The target is a nucleotidyltransferase domain-containing protein from Bacteroidota.

Target sequence: MITPDLQNQITLAIKALEPEKIILFGSHAYGHTQQDSDIDLLVIKNIPPEKVKEYRLLVRKKLWEKFKGQGKGFDILVDSSDRIKERISLGDLFYDEIIKKGKVIYA

Starting nanobody, numbered sequentially along the chain: EVQLVESGGGLVQAGESLRLSCAASGSTGRPRMMGWYRQPPGKQREGVAAITSGGTPRYAESVKGRFAISKANAKNTVYLQMNSLRPEDTAVYYCKVLIRSKFYWGQGTQVTVSS

Here is the predicted structure of the unmutated complex.
């Protein structure tokens, strides 16, 4: 589990990029953390698929700027609300897990 | 480069079993999620089973109780044990993994279940 202070720092770093929602998932959300585990984030942003790669790089840059030298690693997924909903309706178990068990840290 | 090596598909009779395997290699990161998807003839690709970073298996309703997903420690390998196979399980089965913010897909292995 991440601390409330770390959660707030993550959200403040990404907030300028105007995401719709940020969801923490994986070991940090489920309570099975090891000290050196990367933090898994789903950043929901309603943009066309061809812009997702650029947006993900901007998110990664904001986190790097905020946390450089602090030994924190991040794995960042980016997708739109509509595509996530569509994939879940077609039986996508990865997104279904993230949505059902992930912790919303920004909305 | 990440490579996914799938095996275990084939032609079987209804009621029989198959075991699929998928090994991920060429990565400097651990898989965060591993799972199996399938594409039945003339239909869209759908999820079958997954193990997320929390380690809890997830299953599509249509396969609960018949299929079992597991992973091998330290081998970056995921398995799908498929028991009590039915003709509607006929599909190309794909391995899917999440490593370092990117989804990777295997090339697929055909499973055909005849009645």
């Amino acid at each position: 589990m991440i601390t409330p202070d770390l959660q707030n720092q993550i959200t403040l770093a990404i907030k300028a990029l105007e995401p719709e929602k940020i969801i923490l998932f994986g070991s940090h959300a489920y309570g099975h953390t090891q000290q050196d585990s990367d933090i898994d984030l789903l950043v929901i942003k309603n943009i066309p698929p061809e812009k997702v790669k650029e947006y993900r790089l901007l998110v990664r840059k904001k986190l790097w700027e905020k946390f450089k030298g602090q030994g924190k690693g991040f794995d960042i997924l980016v997708d739109s609300s509509d595509r996530i909903k569509e994939r879940i309706s077609l039986g996508d178990l990865f997104y279904d897990e993230i949505i059902k068990k992930g912790k919303v840290i920004y909305a | 480069e990440v490579q996914l090596v799938e095996s275990g598909g084939g032609l079987v009779q209804a009621g029989e079993s198959l075991r699929l395997s998928c090994a991920a290699s060429g990565s400097t990161g651990r898989p965060r999620m591993m799972g199996w998807y399938r594409q039945p003839p003339g239909k869209q690709r759908e999820g079958v089973a997954a193990i997320t970073s929390g380690g809890t298996p997830r299953y599509a309703e249509s396969v609960k109780g018949r299929f079992a997903i597991s992973k091998a420690n330290a081998k970056n390998t995921v398995y799908l044990q498929m028991n009590s196979l039915r003709p509607e399980d006929t599909a190309v089965y794909y391995c899917k993994v999440l490593i370092r913010s990117k989804f990777y897909w295997g090339q697929g292995t055909q499973v055909t279940v005849s009645s």

All structures and outcomes described here are computed, and none has been measured in an experiment.

The first candidate carries Ser101→Gly in the binder's CDR3. Should this replacement be adopted, the target is predicted to be held much more tightly. Serine packs against the target's Ile76 and hydrogen-bonds to its backbone, whereas glycine only grazes Arg56, Asp75, Ile76 and Leu77. Elsewhere, the binder's Arg32 gains packing against target Asp75, its Tyr37 loses a hydrogen bond to Asp92, and its Arg100 approaches the like-charged Arg60. These contacts hardly explain so large a gain, though glycine may let the loop settle with less strain. This candidate becomes the current lead.

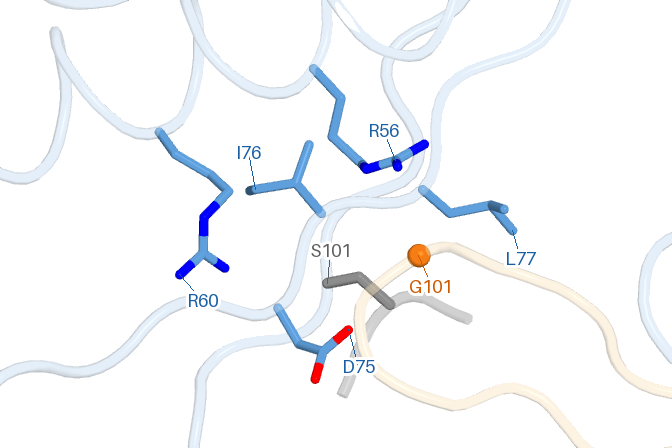
Ser101→Gly beside target Arg56, Arg60, Asp75, Ile76 and Leu77, with the old side chain gray, the new one orange and target residues blue. Each close-up shows one of several predicted models, with close polar atoms joined by dashes; the text counts only contacts that most of the models share.

Once Gly35→Trp in CDR1 and Lys102→Leu in CDR3 are in the sequence, predicted affinity is far lower. In the current lead, Gly35 lightly touches the target's Phe94 and Lys102 its Arg56. The candidate has no reliable binding pose and is dropped. An indole may not fit where glycine sits, but the effects of the two replacements cannot be separated.

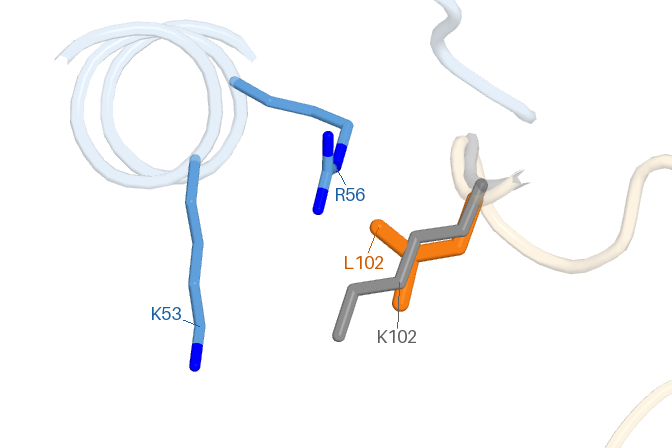
Lys102→Leu near target Lys53 and Arg56, with the variant laid onto the earlier design's pose.

Predicted affinity for the target after Thr28→Ser and Met33→Ile, both in CDR1: greatly reduced. Position 28 makes no lasting contact with either side chain. Methionine packs against the target's Phe94 and Ile98, and isoleucine keeps these partners and adds Phe25, so lost contacts do not account for the result. A branched side chain may fit less comfortably, or position 28 may influence the loop's shape. Neither replacement is kept.

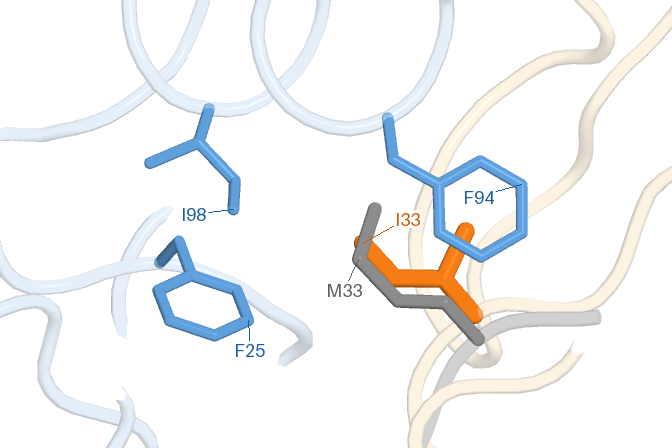
Met33→Ile with target Phe25, Phe94 and Ile98.

Should Arg32→Asn in CDR1 and Phe103→Tyr in CDR3 be adopted, the target is expected to be held far more weakly. Arg32 forms salt bridges with the target's Asp40 and Asp75 and a hydrogen bond to the backbone of Asp38, while Phe103 lies against Leu77, Phe94 and Tyr95. With the pair replaced, no pose can be assigned with confidence. Asparagine lacks arginine's reach and charge, and tyrosine brings a hydroxyl to a largely nonpolar patch, so either could be responsible. The current lead stands.

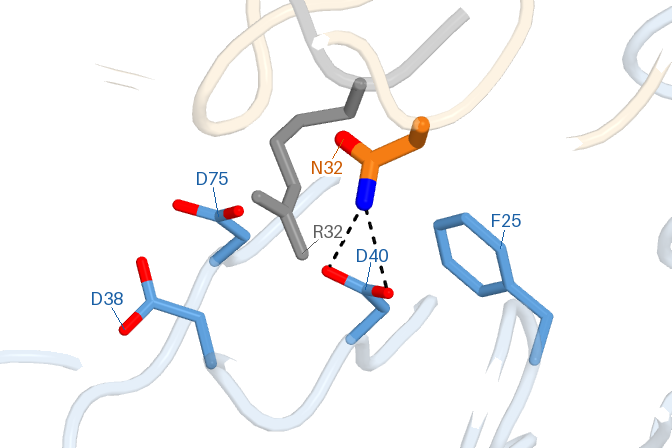
Arg32→Asn with target Phe25, Asp38, Asp40 and Asp75.

Once Gly29→Tyr in CDR1 and Thr52→Ser in CDR2 are in the sequence, computed affinity is higher. Position 29 has no persistent contact before or after. Serine preserves threonine's hydrogen bond to the target's Glu97 but no longer packs against it, which suggests that the methyl group is dispensable. The contacts do not reveal the source of the gain, and both replacements pass into the current lead.

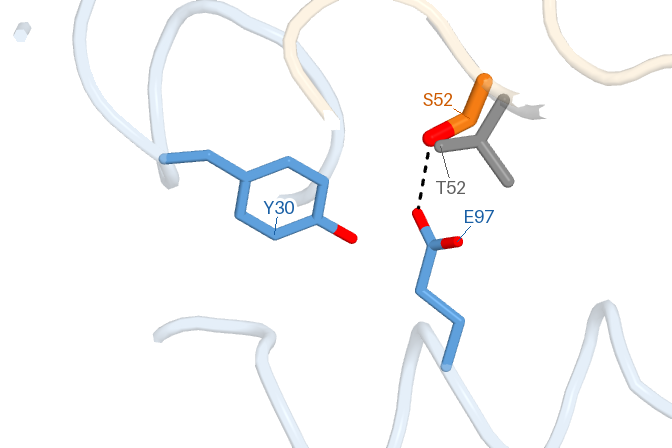
Thr52→Ser with target Tyr30 and Glu97.

Modelled affinity for the target after Met33→Thr in CDR1: sharply reduced. In the current lead, methionine spreads across the target's Phe25, Phe94, Glu97 and Ile98, whereas threonine reaches only Phe94. The binder's Ser52 and Ser53 also lose their hydrogen bonds, to target Glu97 and Ser27 respectively, and new polar contacts from its Tyr37 and Arg100 do not compensate. Together with the isoleucine candidate, this suggests that the site prefers a long, flexible, nonpolar chain to one branched near the backbone. Methionine stays.

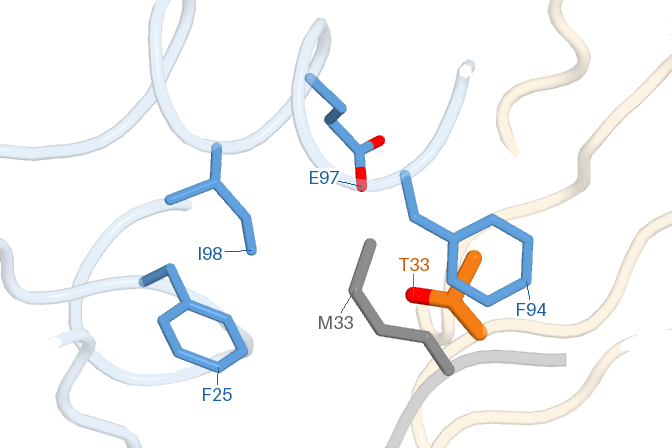
Met33→Thr with target Phe25, Phe94, Glu97 and Ile98.

Should Ser53→Glu in CDR2 be adopted, the target is predicted to be held more weakly. Serine's backbone hydrogen-bonds to that of the target's Ser27. With glutamate this bond is gone and only a glancing contact with target Tyr30 appears, although the binder's Arg100 gains a salt bridge to Asp75. The larger, charged side chain may displace the loop without finding a partner of its own. Serine is retained.

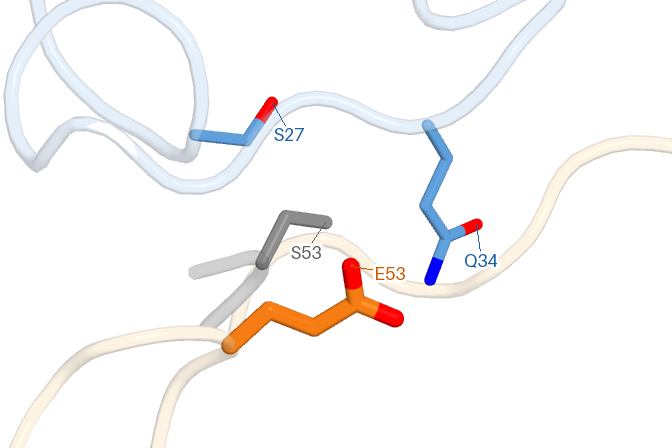
Ser53→Glu with target Ser27 and Gln34.

Once Arg30→Lys in CDR1 and Ser52→Asn in CDR2 are in the sequence, predicted affinity is essentially unchanged. Arginine only brushes the target's Asp36 and Ser37, and lysine makes no regular contact. Asparagine keeps the hydrogen bond to target Glu97 and packs against it as well. The binder's Arg58 gains packing on target Asp96, while its Ser53 loses the backbone bond to Ser27. Position 52 appears to accept several small hydrogen-bond donors, and the current lead remains as it is.

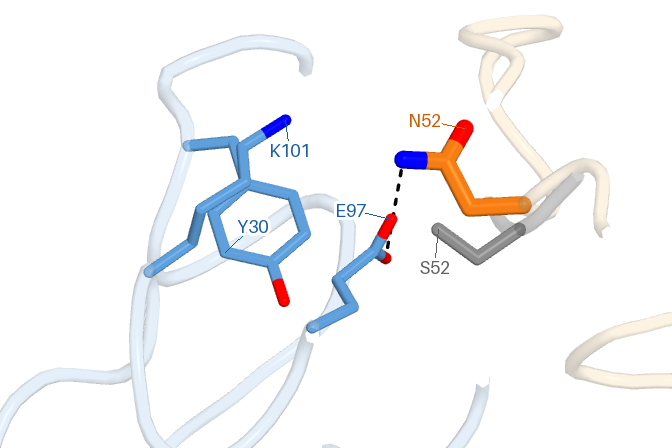
Ser52→Asn with target Tyr30, Glu97 and Lys101.

Computed affinity for the target after Phe103→Trp in CDR3: reduced. Tryptophan rests on the same target residues as phenylalanine, Leu77, Phe94 and Tyr95, and the binder's Tyr37 regains its hydrogen bond to Asp92. The contacts offer no clear cause, but the larger ring may fit awkwardly in a space that phenylalanine already fills. The replacement is set aside.

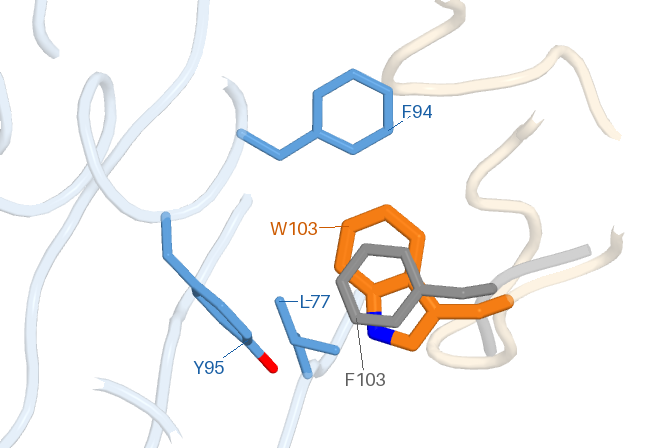
Phe103→Trp with target Leu77, Phe94 and Tyr95.

Should Lys96→Met in CDR3 be adopted, the target is expected to be held much more weakly. Lysine packs against the target's Phe94 and forms a salt bridge with Asp92. Methionine offers a nonpolar chain of similar size without the charge, and the candidate finds no dependable pose. Since nothing else is replaced, the charge pairing is probably an important anchor. Lysine stays.

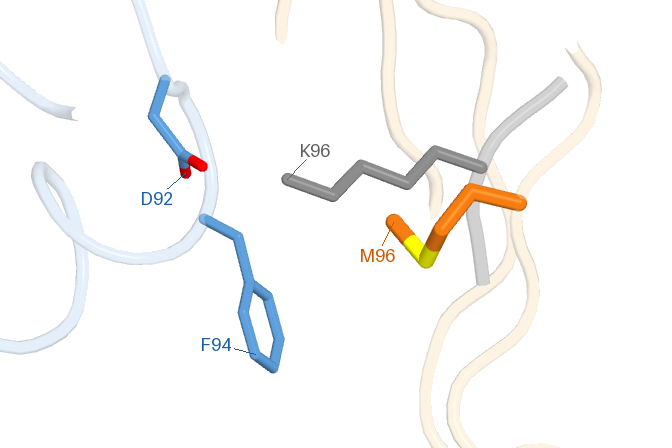
Lys96→Met with target Asp92 and Phe94.

Once Gly54→Gln in CDR2 and Lys102→Asn in CDR3 are in the sequence, modelled affinity is lower. Both turn a faint contact into a definite one: glutamine packs against the target's Ser27, and asparagine hydrogen-bonds to Arg56. However, the binder's Ser52 loses its bond to target Glu97, and its Ser53 the backbone bond to Ser27. A side chain at position 54 may disturb the CDR2 turn, though neither replacement is tested alone. Both are discarded.

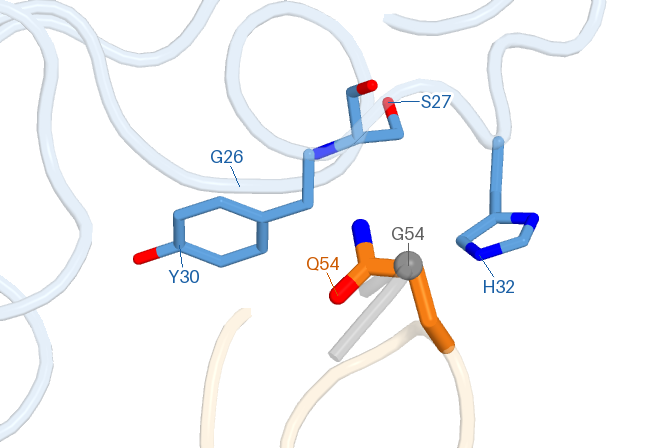
Gly54→Gln with target Gly26, Ser27, Tyr30 and His32.

Predicted affinity for the target after Phe103→Ile in CDR3: greatly reduced. In place of phenylalanine's packing, isoleucine only skims the target's Leu77, Arg87 and Tyr95 and misses Phe94. The binder's Tyr37 gains a hydrogen bond to Asp92, and its Ser53 loses the one to Ser27. With tryptophan also disfavored, this patch seems to need an aromatic ring of phenylalanine's size, and nonpolar character alone is not enough. Phenylalanine is retained.

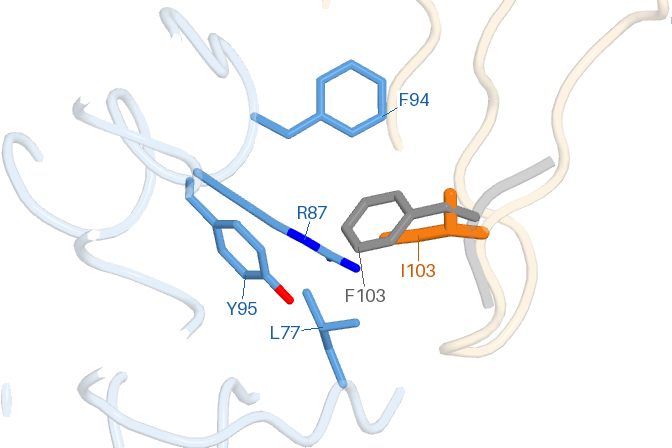
Phe103→Ile with target Leu77, Arg87, Phe94 and Tyr95.

Should Gly54→Ser and Arg58→Asn, both in CDR2, be adopted, the target is predicted to be held more weakly. Arginine forms a salt bridge with the target's Asp96 and packs against Glu97, despite lying near the positive Lys100. Asparagine makes only slight contact with Leu93 and Glu97. Serine at position 54 loses glycine's light touch on target Ser27 and Tyr30, and the backbone bond from the binder's Ser53 disappears. The missing salt bridge is a plausible cause, but both candidates that replace Gly54 fare worse, so it may contribute too. The current lead is unchanged.

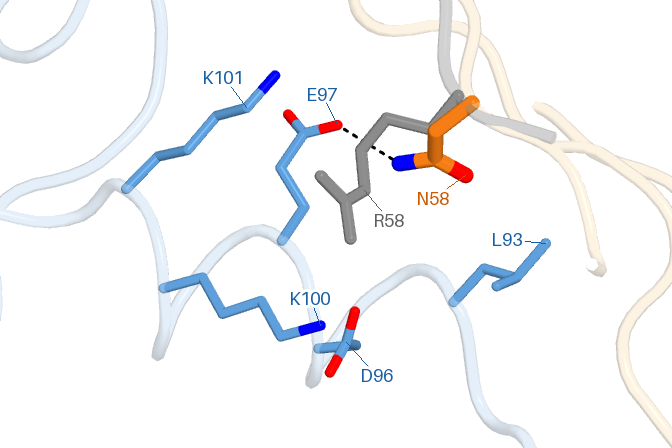
Arg58→Asn with target Leu93, Asp96, Glu97, Lys100 and Lys101.

Once Gly35→Tyr in CDR1 and Leu98→Val in CDR3 are in the sequence, computed affinity is far lower. Leucine packs against the target's Phe25 and Leu77, and Gly35 lies just within reach of Phe94. The candidate yields no trustworthy pose and is dropped. Valine may be too short, and the recurrence of this result with an aromatic residue at position 35 suggests crowding there, although neither effect is isolated.

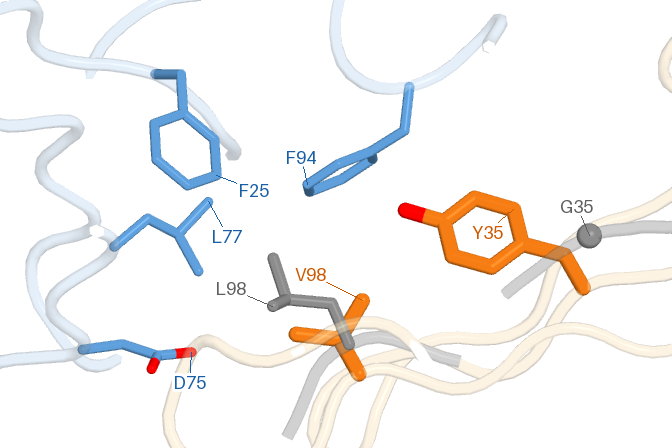
Leu98→Val and Gly35→Tyr with target Phe25, Asp75, Leu77 and Phe94.

Modelled affinity for the target after Gly55→Arg in CDR2: reduced. Glycine grazes the target's Tyr30, whereas arginine finds no stable partner, and the binder's Ser53 loses its backbone bond to Ser27. The long side chain seems to unsettle the loop while supplying nothing in return. It is not carried forward.

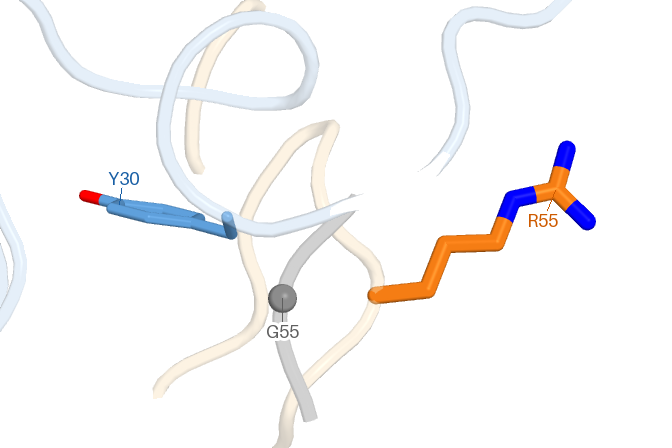
Gly55→Arg with target Tyr30.

Should Gly55→Ser in CDR2 and Lys102→Asp in CDR3 be adopted, the target is predicted to be held more tightly. Unlike glycine, serine packs against the target's Tyr30 and hydrogen-bonds to its Lys101. Aspartate turns a marginal contact between like charges into a salt bridge with target Arg56. The binder's Ser53 again loses its backbone bond, which is therefore not essential. Either replacement, or both, could supply the gain, and this candidate becomes the current lead.

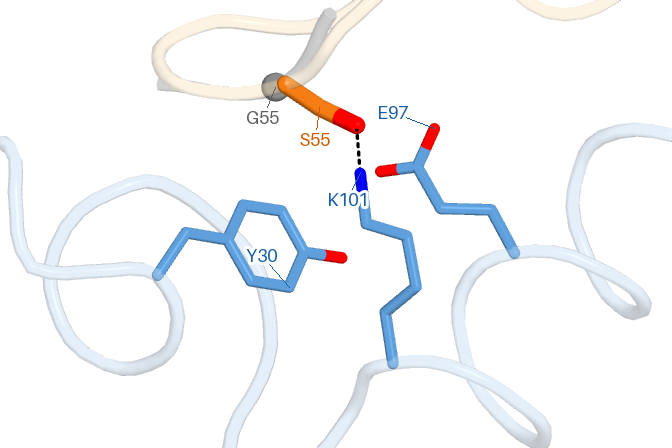
Gly55→Ser with target Tyr30, Glu97 and Lys101.

This is the best design overall, combining Gly29→Tyr, Thr52→Ser, Gly55→Ser, Ser101→Gly and Lys102→Asp. Its interface is modelled with confidence, and it is predicted to bind far better than the starting nanobody.

Final sequence: EVQLVESGGGLVQAGESLRLSCAASGSTYRPRMMGWYRQPPGKQREGVAAISSGSTPRYAESVKGRFAISKANAKNTVYLQMNSLRPEDTAVYYCKVLIRGDFYWGQGTQVTVSS

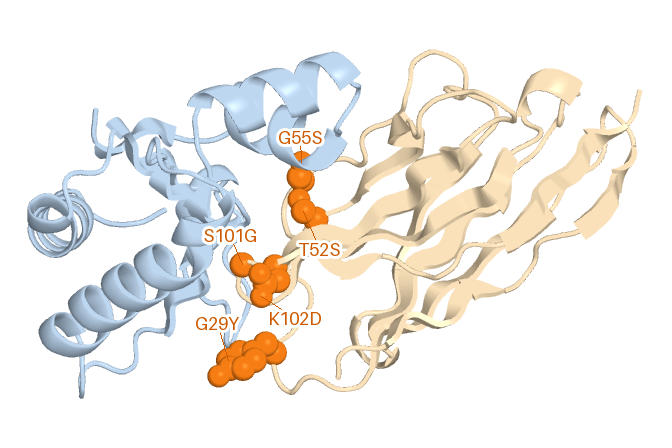
The whole final complex, with the target pale blue, the binder pale orange and the side chains that differ from the start as orange spheres.

The predictions favor a binder that closely covers the target's nonpolar surface around Phe94, including Phe25, Leu77, Tyr95 and Ile98. On the binder, this means a flexible methionine at 33 and phenylalanine at 103, supported by Leu98 and Ala50. Around this core they favor complementary charges: binder Lys96 against target Asp92, Arg32 against Asp40 and Asp75, Arg58 against Asp96, and Asp102 against Arg56. Of these, only Lys96 is tested by a single replacement.

Small residues are preferred in the loops, above all glycine at binder position 101, along with a compact hydrogen-bond donor at 52 for target Glu97 and serine at 55 beside target Tyr30 and Lys101. The predictions argue against threonine or possibly isoleucine at 33, a larger or nonaromatic residue at 103, loss of the charge at 96, glutamate at 53 and arginine at 55. On the less certain evidence of paired replacements, they also favor leaving glycine at 35 and 54.